Editing a nanobody against a RelE/ParE family toxin

The target, a type II toxin-antitoxin system toxin from Peptoniphilaceae, possibly one domain of it: MIIKYANKKIEKVCLDLDYAKRKYPEKIAKELHKAKNFIISSETLLDVMNYKPYNFHDLKGDRKGQYAIDIGGRKGGYRLICSFQEEKEIVFAESIKITEIILKEMGNHYE

The starting nanobody: QVQLQESGGGLVQPGGSLRLSCAASGTTSFIYASGWYRQAPGKERELVASIFLNGLTYYAESVEGRFTISRDNVKNTLYLQMNSLKPEDTAMYYCRDLVSDSWGQGTQVTVSS

In silico complex, binder last:
């Protein structure tokens, strides 16, 4: 898939592992880079949605229209927040045709 | 040859329930991503619910909390449990294999007092 970054902060965290280790626990920084590399090597969004450890899901409330994958596991881990150019219906209806993802930020699971 | 056969449609009163079934054959991709769509007269076909390999589900806002999608991987069969039906749910309902982009012939659901 093609990754776009919503801002310079998320871009630097995803592209510079040493920088990520300064901002997050080392395990989380490494898991983020593994997830980013998995996304790059995936053909389509369907591959990401079907990879159980990432627990891809849509967000509700104030984050409606955004999505998350789990980084470092569900308990005590982080979420990689993402979005798509497509509306939610198309994300779930045509995921095999979606080849581009926008990475937005890292969030704590309990935030 | 992929074949998708819907059943379980019919006429029901508002507040009633129906269970749709879709039997799939000739496909190995149906369990990866499949879903229910509907089309009311004069409207575009819309996604109602989808289910993915890991059990991830999606529901359209108009049906969330009233409809439940499920799958039997042994029978290669997709289900839609439709509760608290409203006149707005009146449509032709279609089963789809999202990977092969295969469609069933549809089953009519009519909700009328």
């Amino acid at each position: 898939m093609i990754i776009k970054y919503a801002n310079k902060k998320i871009e630097k965290v995803c592209l510079d592992l040493d920088y990520a280790k300064r901002k997050y626990p080392e395990k989380i920084a490494k898991e983020l880079h593994k997830a980013k590399n998995f996304i790059i090597s995936s053909e389509t969004l369907l591959d990401v949605m079907n990879y159980k450890p990432y627990n891809f899901h849509d967000l509700k409330g104030d984050r409606k229209g955004q999505y998350a994958i789990d980084i470092g596991g569900r308990k005590g881990g982080y979420r990689l927040i993402c979005s798509f150019q497509e509306e939610k219906e198309i994300v779930f209806a045509e995921s095999i045709k979606i080849t581009e993802i926008i990475l937005k930020e890292m969030g704590n699971h309990y935030e | 040859q992929v074949q998708l056969q819907e059943s379980g449609g019919g006429l029901v009163q508002p507040g009633g329930s129906l269970r749709l079934s879709c039997a799939a054959s000739g496909t190995t991709s149906f369990i990866y991503a499949s879903g229910w769509y509907r089309q009311a007269p004069g409207k575009e076909r819309e996604l109602v619910a989808s289910i993915f390999l890991n059990g991830l589900t999606y529901y359209a806002e108009s049906v969330e909390g009233r409809f439940t999608i499920s799958r039997d991987n042994v029978k290669n069969t997709l289900y839609l449990q439709m509760n608290s039906l409203k006149p707005e749910d009146t449509a032709m309902y279609y089963c789809r294999d999202l990977v092969s982009d295969s469609w069933g012939q549809g089953t009519q659901v009519t909700v009328s007092s």

Numbering is sequential along each chain, not by an antibody scheme. The site is largely helical, centred on the target's Leu46, Met49 and Asn50 and its stretch from Lys88 to Lys97. Every structure and outcome here is computed, not measured in a laboratory. Each design is compared with the reference, the best so far, and edits carry forward only when it becomes the new reference.

Problem: Is R96V predicted to be harmful or helpful to the complex?

Solution: Very harmful. In CDR3, Arg96 forms a salt bridge with the target's Glu94 and hydrogen-bonds to its Ala93 backbone. Valine's short, nonpolar side chain can do neither, which may explain why no reliable pose emerges.

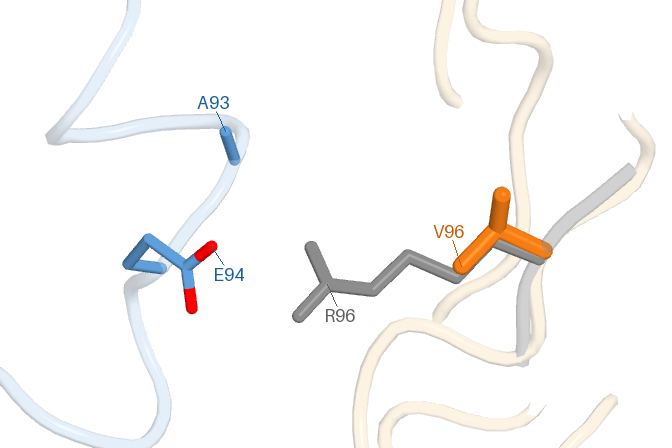
R96V laid onto the reference pose, with the old side chain gray, the new one orange, and the target's Ala93 and Glu94 blue. These views use one predicted model apiece and draw its polar contacts as dashes; the text counts only contacts that most of the models share.

Problem: Does S50F favour predicted binding or disfavour it?

Solution: Favours it, and this becomes the reference. Ser50 in CDR2 only grazes the target's Phe92, whereas phenylalanine packs against its Ala93. Added nonpolar contact may help, though neighbours adjust too: the binder's Leu56 and Tyr58 gain packing, while Tyr32 and Leu47 lose backbone hydrogen bonds.

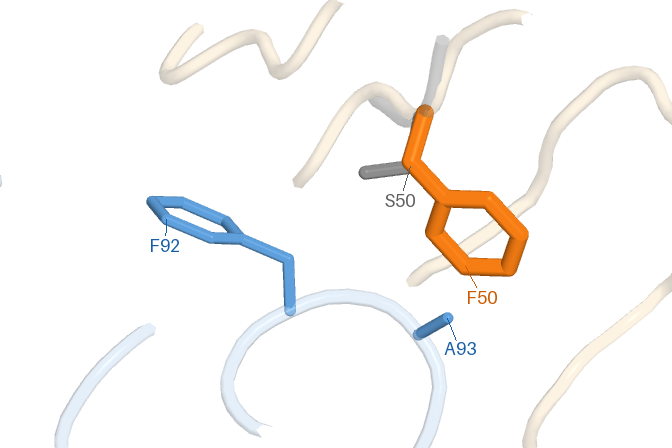
S50F with the target's Phe92 and Ala93.

Problem: Is this binder improved by L53R?

Solution: It appears not; predicted binding worsens sharply. Leu53 in CDR2 rests against the target's Asn50, which arginine hardly reaches. The binder's Ala33 and Tyr58 also lose packing, and a regained salt bridge from Glu61 to the target's Lys64 apparently cannot compensate.

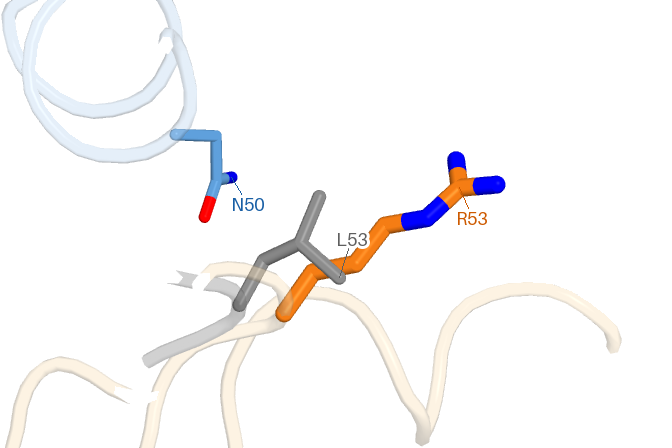
L53R with the target's Asn50.

Problem: Is predicted binding better after Y32D, L53R and L98Q, or not?

Solution: Better, yes, giving a new reference. Asp32 in CDR1 and Arg53 both make backbone hydrogen bonds to the target's Asn50. In CDR3, Leu98 only packs against the target's Ala93 and Ile96; glutamine's amide adds hydrogen bonds to the backbone of Phe92, Ala93, Ser95 and Ile96. No single edit can be credited, and L53R, damaging alone, evidently depends on its context.

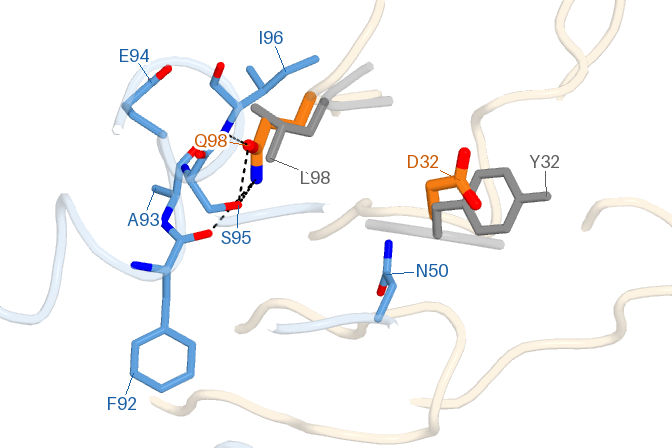
L98Q and Y32D with the target's Asn50 and Phe92 through Ile96.

Problem: Is Y58F harmful or helpful to the modelled complex?

Solution: Neither; roughly neutral, so Tyr58 stays. Both rings at this CDR2 position lie against the target's Lys88, Glu89 and Phe92, suggesting that the hydroxyl contributes little.

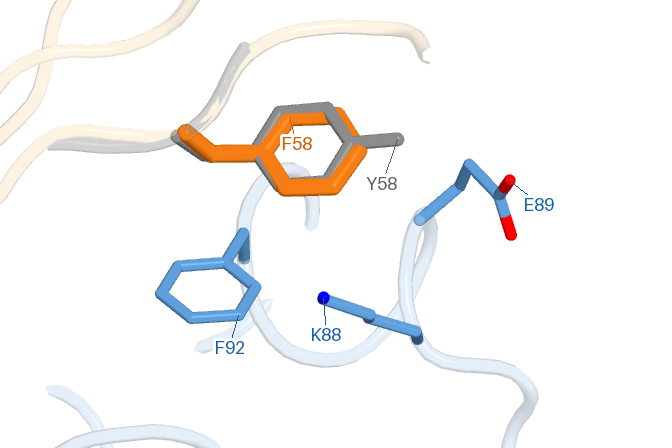
Y58F with the target's Lys88, Glu89 and Phe92.

Problem: Do F52T, T57D and R96F favour predicted binding or disfavour it?

Solution: They strongly disfavour it. Phe52 in CDR2 covers the target's hydrophobic Leu46, Met49 and Phe92, while threonine merely brushes Met49. Phe96 loses arginine's salt bridge and hydrogen bond. Position 57 scarcely meets the target either way, so the other two edits are the likelier causes.

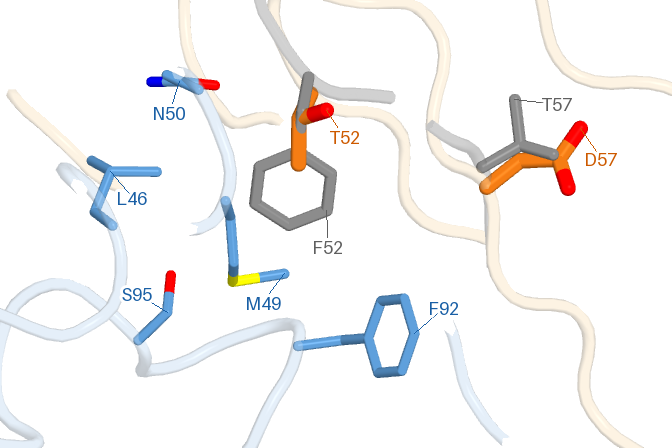
F52T and T57D with the target's Leu46, Met49, Asn50, Phe92 and Ser95.

Problem: Is this binder improved by L56P?

Solution: It appears not; predicted binding worsens. Leu56 in CDR2 packs against the target's Phe92, which proline only skims. The binder's Asn54 also loses its hydrogen bond to the target's Met49 backbone, perhaps because proline constrains the loop.

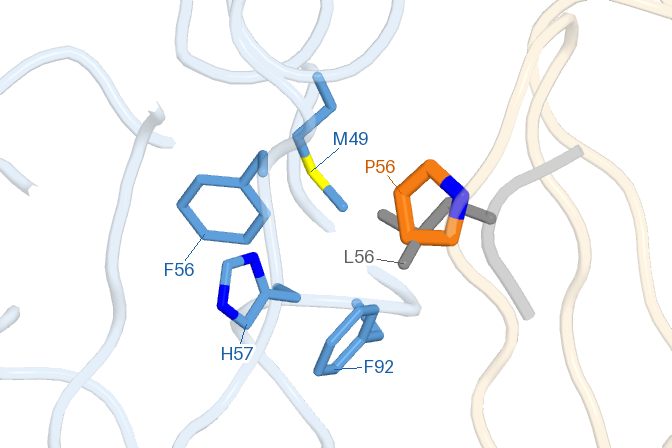
L56P with the target's Met49, Phe56, His57 and Phe92.

Problem: Is predicted binding better after V99Y, or not?

Solution: Not. It's worse. Val99 in CDR3 touches the target's Ile96; tyrosine keeps that contact and adds Leu46. The contacts do not explain the decline.

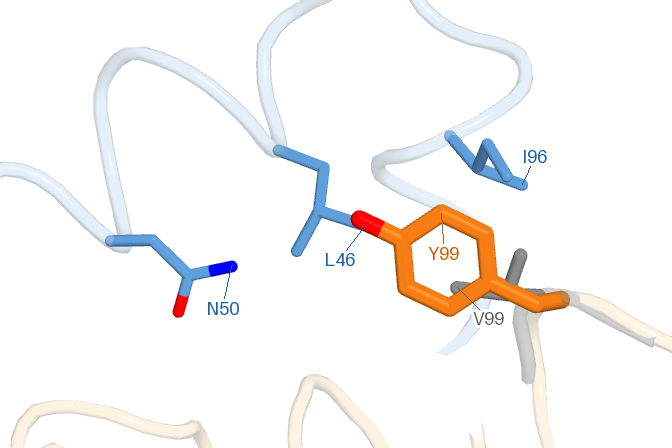
V99Y with the target's Leu46, Asn50 and Ile96.

Problem: Are R53K, N54Q and Y58I predicted to be harmful or helpful?

Solution: Harmful. Lys53 keeps the backbone hydrogen bond to the target's Asn50. The longer Gln54 trades asparagine's bond to the target's Met49 backbone for packing on Asn50 and Lys52. Ile58 keeps the target's Phe92 but loses Lys88 and Glu89. Either loss could be responsible.

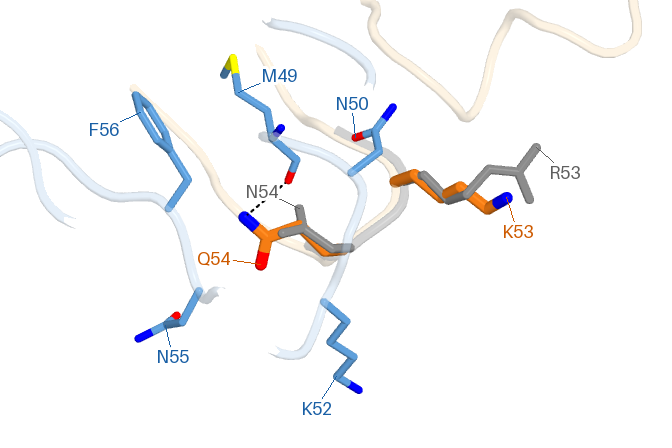
N54Q and R53K with the target's Met49, Asn50, Lys52, Asn55 and Phe56.

Problem: Does F52K favour predicted binding or disfavour it?

Solution: Disfavours it heavily. No dependable pose remains. A flexible, charged side chain is probably a poor substitute for a ring against the target's oily Leu46, Met49 and Phe92.

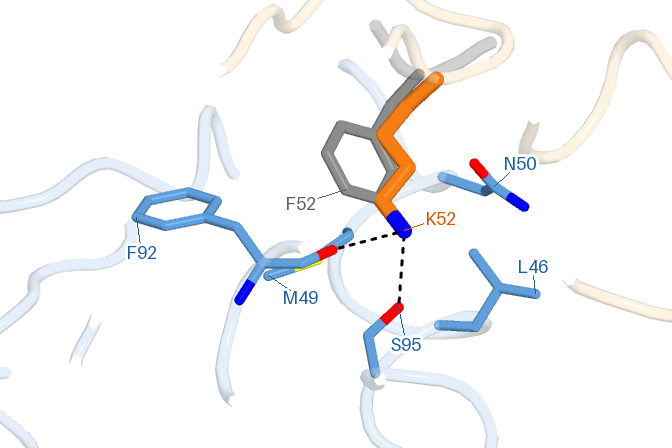
F52K with the target's Leu46, Met49, Asn50, Phe92 and Ser95.

Problem: Is this binder improved by F50S?

Solution: It appears so in the prediction, and this becomes the reference. Restoring serine gives up packing on the target's Ala93, but framework Tyr37 takes that over. Framework Leu47 regains its backbone hydrogen bond to the target's Glu89 and its contact with Phe92, while Gln98 sheds two hydrogen bonds. Since phenylalanine helped earlier, the preference here seems to depend on the edits made in between.

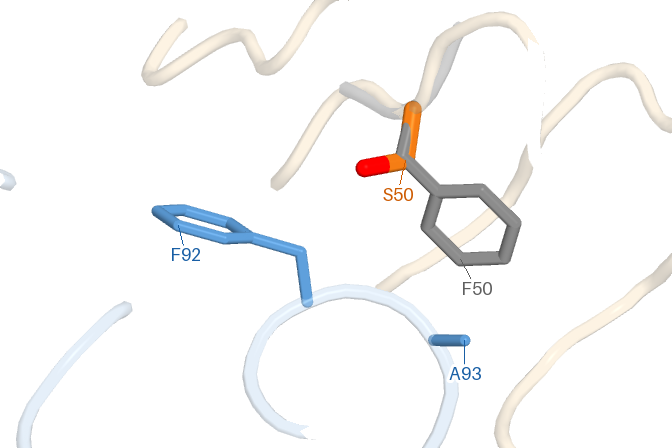
F50S with the target's Phe92 and Ala93.

Problem: Is predicted binding better after L56F, or not?

Solution: Not. It's worse. Leu56 touches the target's Met49 and Phe92; the ring keeps Phe92 but exchanges Met49 for His57. With proline also faring poorly, leucine's shape seems to matter beyond its hydrophobicity.

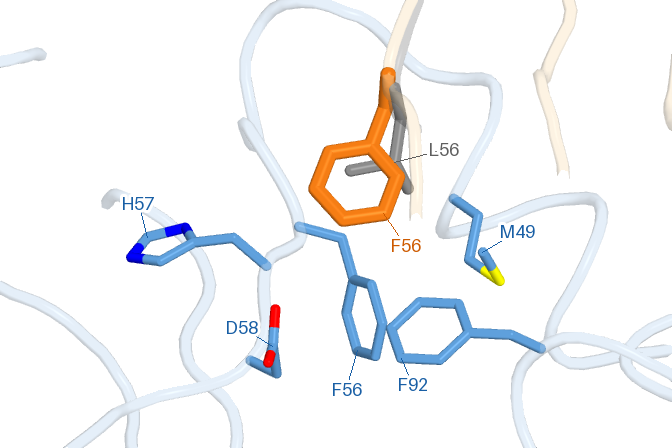
L56F with the target's Met49, Phe56, His57, Asp58 and Phe92.

Problem: Is F52I harmful or helpful to the modelled complex?

Solution: Very harmful. Isoleucine holds no stable contact with the target, the pose moves, and Asp32 and Arg53 lose their hydrogen bonds to the target's Asn50. Hydrophobicity alone seems insufficient; the patch probably needs a broad, flat ring.

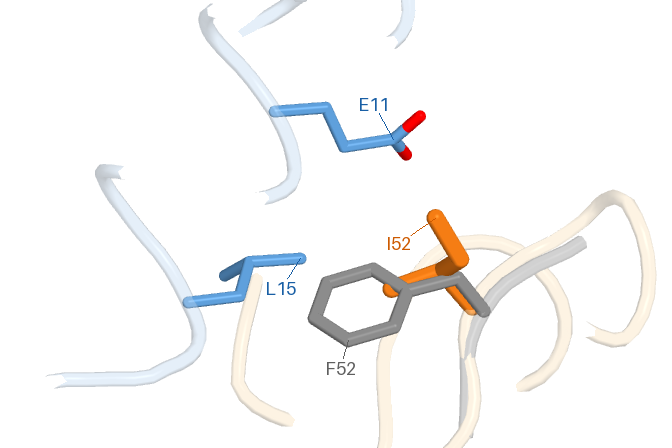
F52I with the target's Glu11 and Leu15, the reference laid onto the variant's pose.

Problem: Do D32L, R96F and Q98Y favour predicted binding or disfavour it?

Solution: They strongly disfavour it, leaving no trustworthy pose. The replaced residues hydrogen-bond to the target's Asn50, Ala93 and Phe92 respectively, and Arg96 also pairs with Glu94. Blame cannot be divided, though every design lacking Arg96 fares badly.

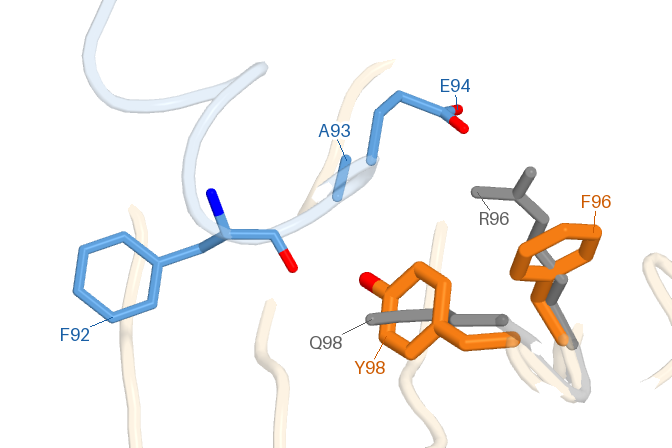
Q98Y and R96F laid onto the reference pose, with the target's Phe92, Ala93 and Glu94.

Problem: Is this binder improved by F52Y?

Solution: It appears not; predicted binding worsens, though less than with lysine or isoleucine. Tyrosine preserves the ring's packing and adds a hydrogen bond to the target's Phe92 backbone, but the binder's Leu56 loses contact with that residue. Accommodating the hydroxyl may cost more than the bond returns.

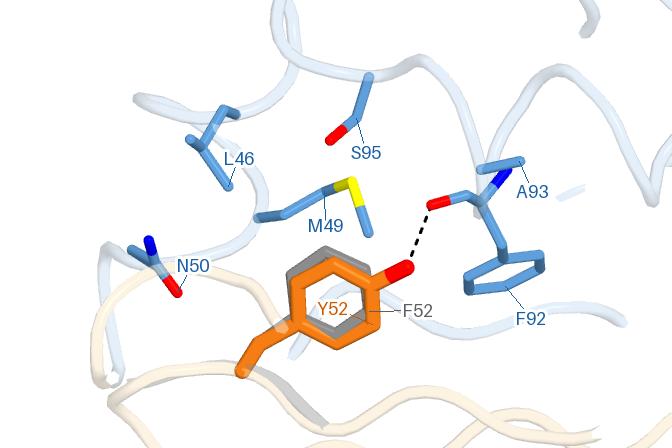
F52Y with the target's Leu46, Met49, Asn50, Phe92, Ala93 and Ser95.

Problem: Is predicted binding better after D32E, or not?

Solution: Not better; about unchanged, so Asp32 stays. Glutamate keeps the backbone hydrogen bond to the target's Asn50 and adds another, without evident benefit.

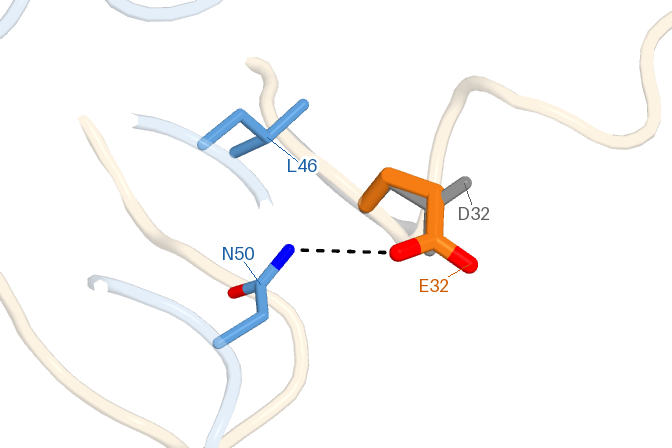
D32E with the target's Leu46 and Asn50.

The best design is the reference left by F50S. It carries Y32D, L53R and L98Q, has a confidently modelled interface, and is predicted to bind far better than the start.

Its sequence: QVQLQESGGGLVQPGGSLRLSCAASGTTSFIDASGWYRQAPGKERELVASIFRNGLTYYAESVEGRFTISRDNVKNTLYLQMNSLKPEDTAMYYCRDQVSDSWGQGTQVTVSS

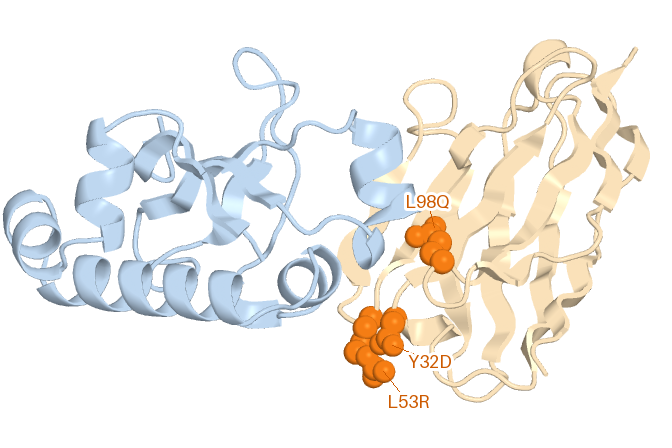
The final complex, with the target pale blue, the binder pale orange, and side chains that differ from the start as orange spheres.

Against this target, the predictions favour two anchors: the binder's Phe52 on the hydrophobic patch of Leu46, Met49 and Phe92, and its Arg96 paired with the target's Glu94 and Ala93 backbone. Around them they favour leucine at 56, an aromatic ring at 58, the compact valine at 99, and probably asparagine at 54. Asp32, Arg53 and Gln98 are favoured as a set, hydrogen-bonding to the target's Asn50 and Phe92 backbone, with glutamate equally acceptable at 32. Alongside that set, a small serine at 50 seems to let framework Tyr37 and Leu47 settle against the target.

The predictions argue against replacing either anchor, putting proline or phenylalanine at 56, or making L53R alone. They also caution against adding contacts for their own sake, since tyrosine at 52 or 99 makes a new one and still weakens predicted binding.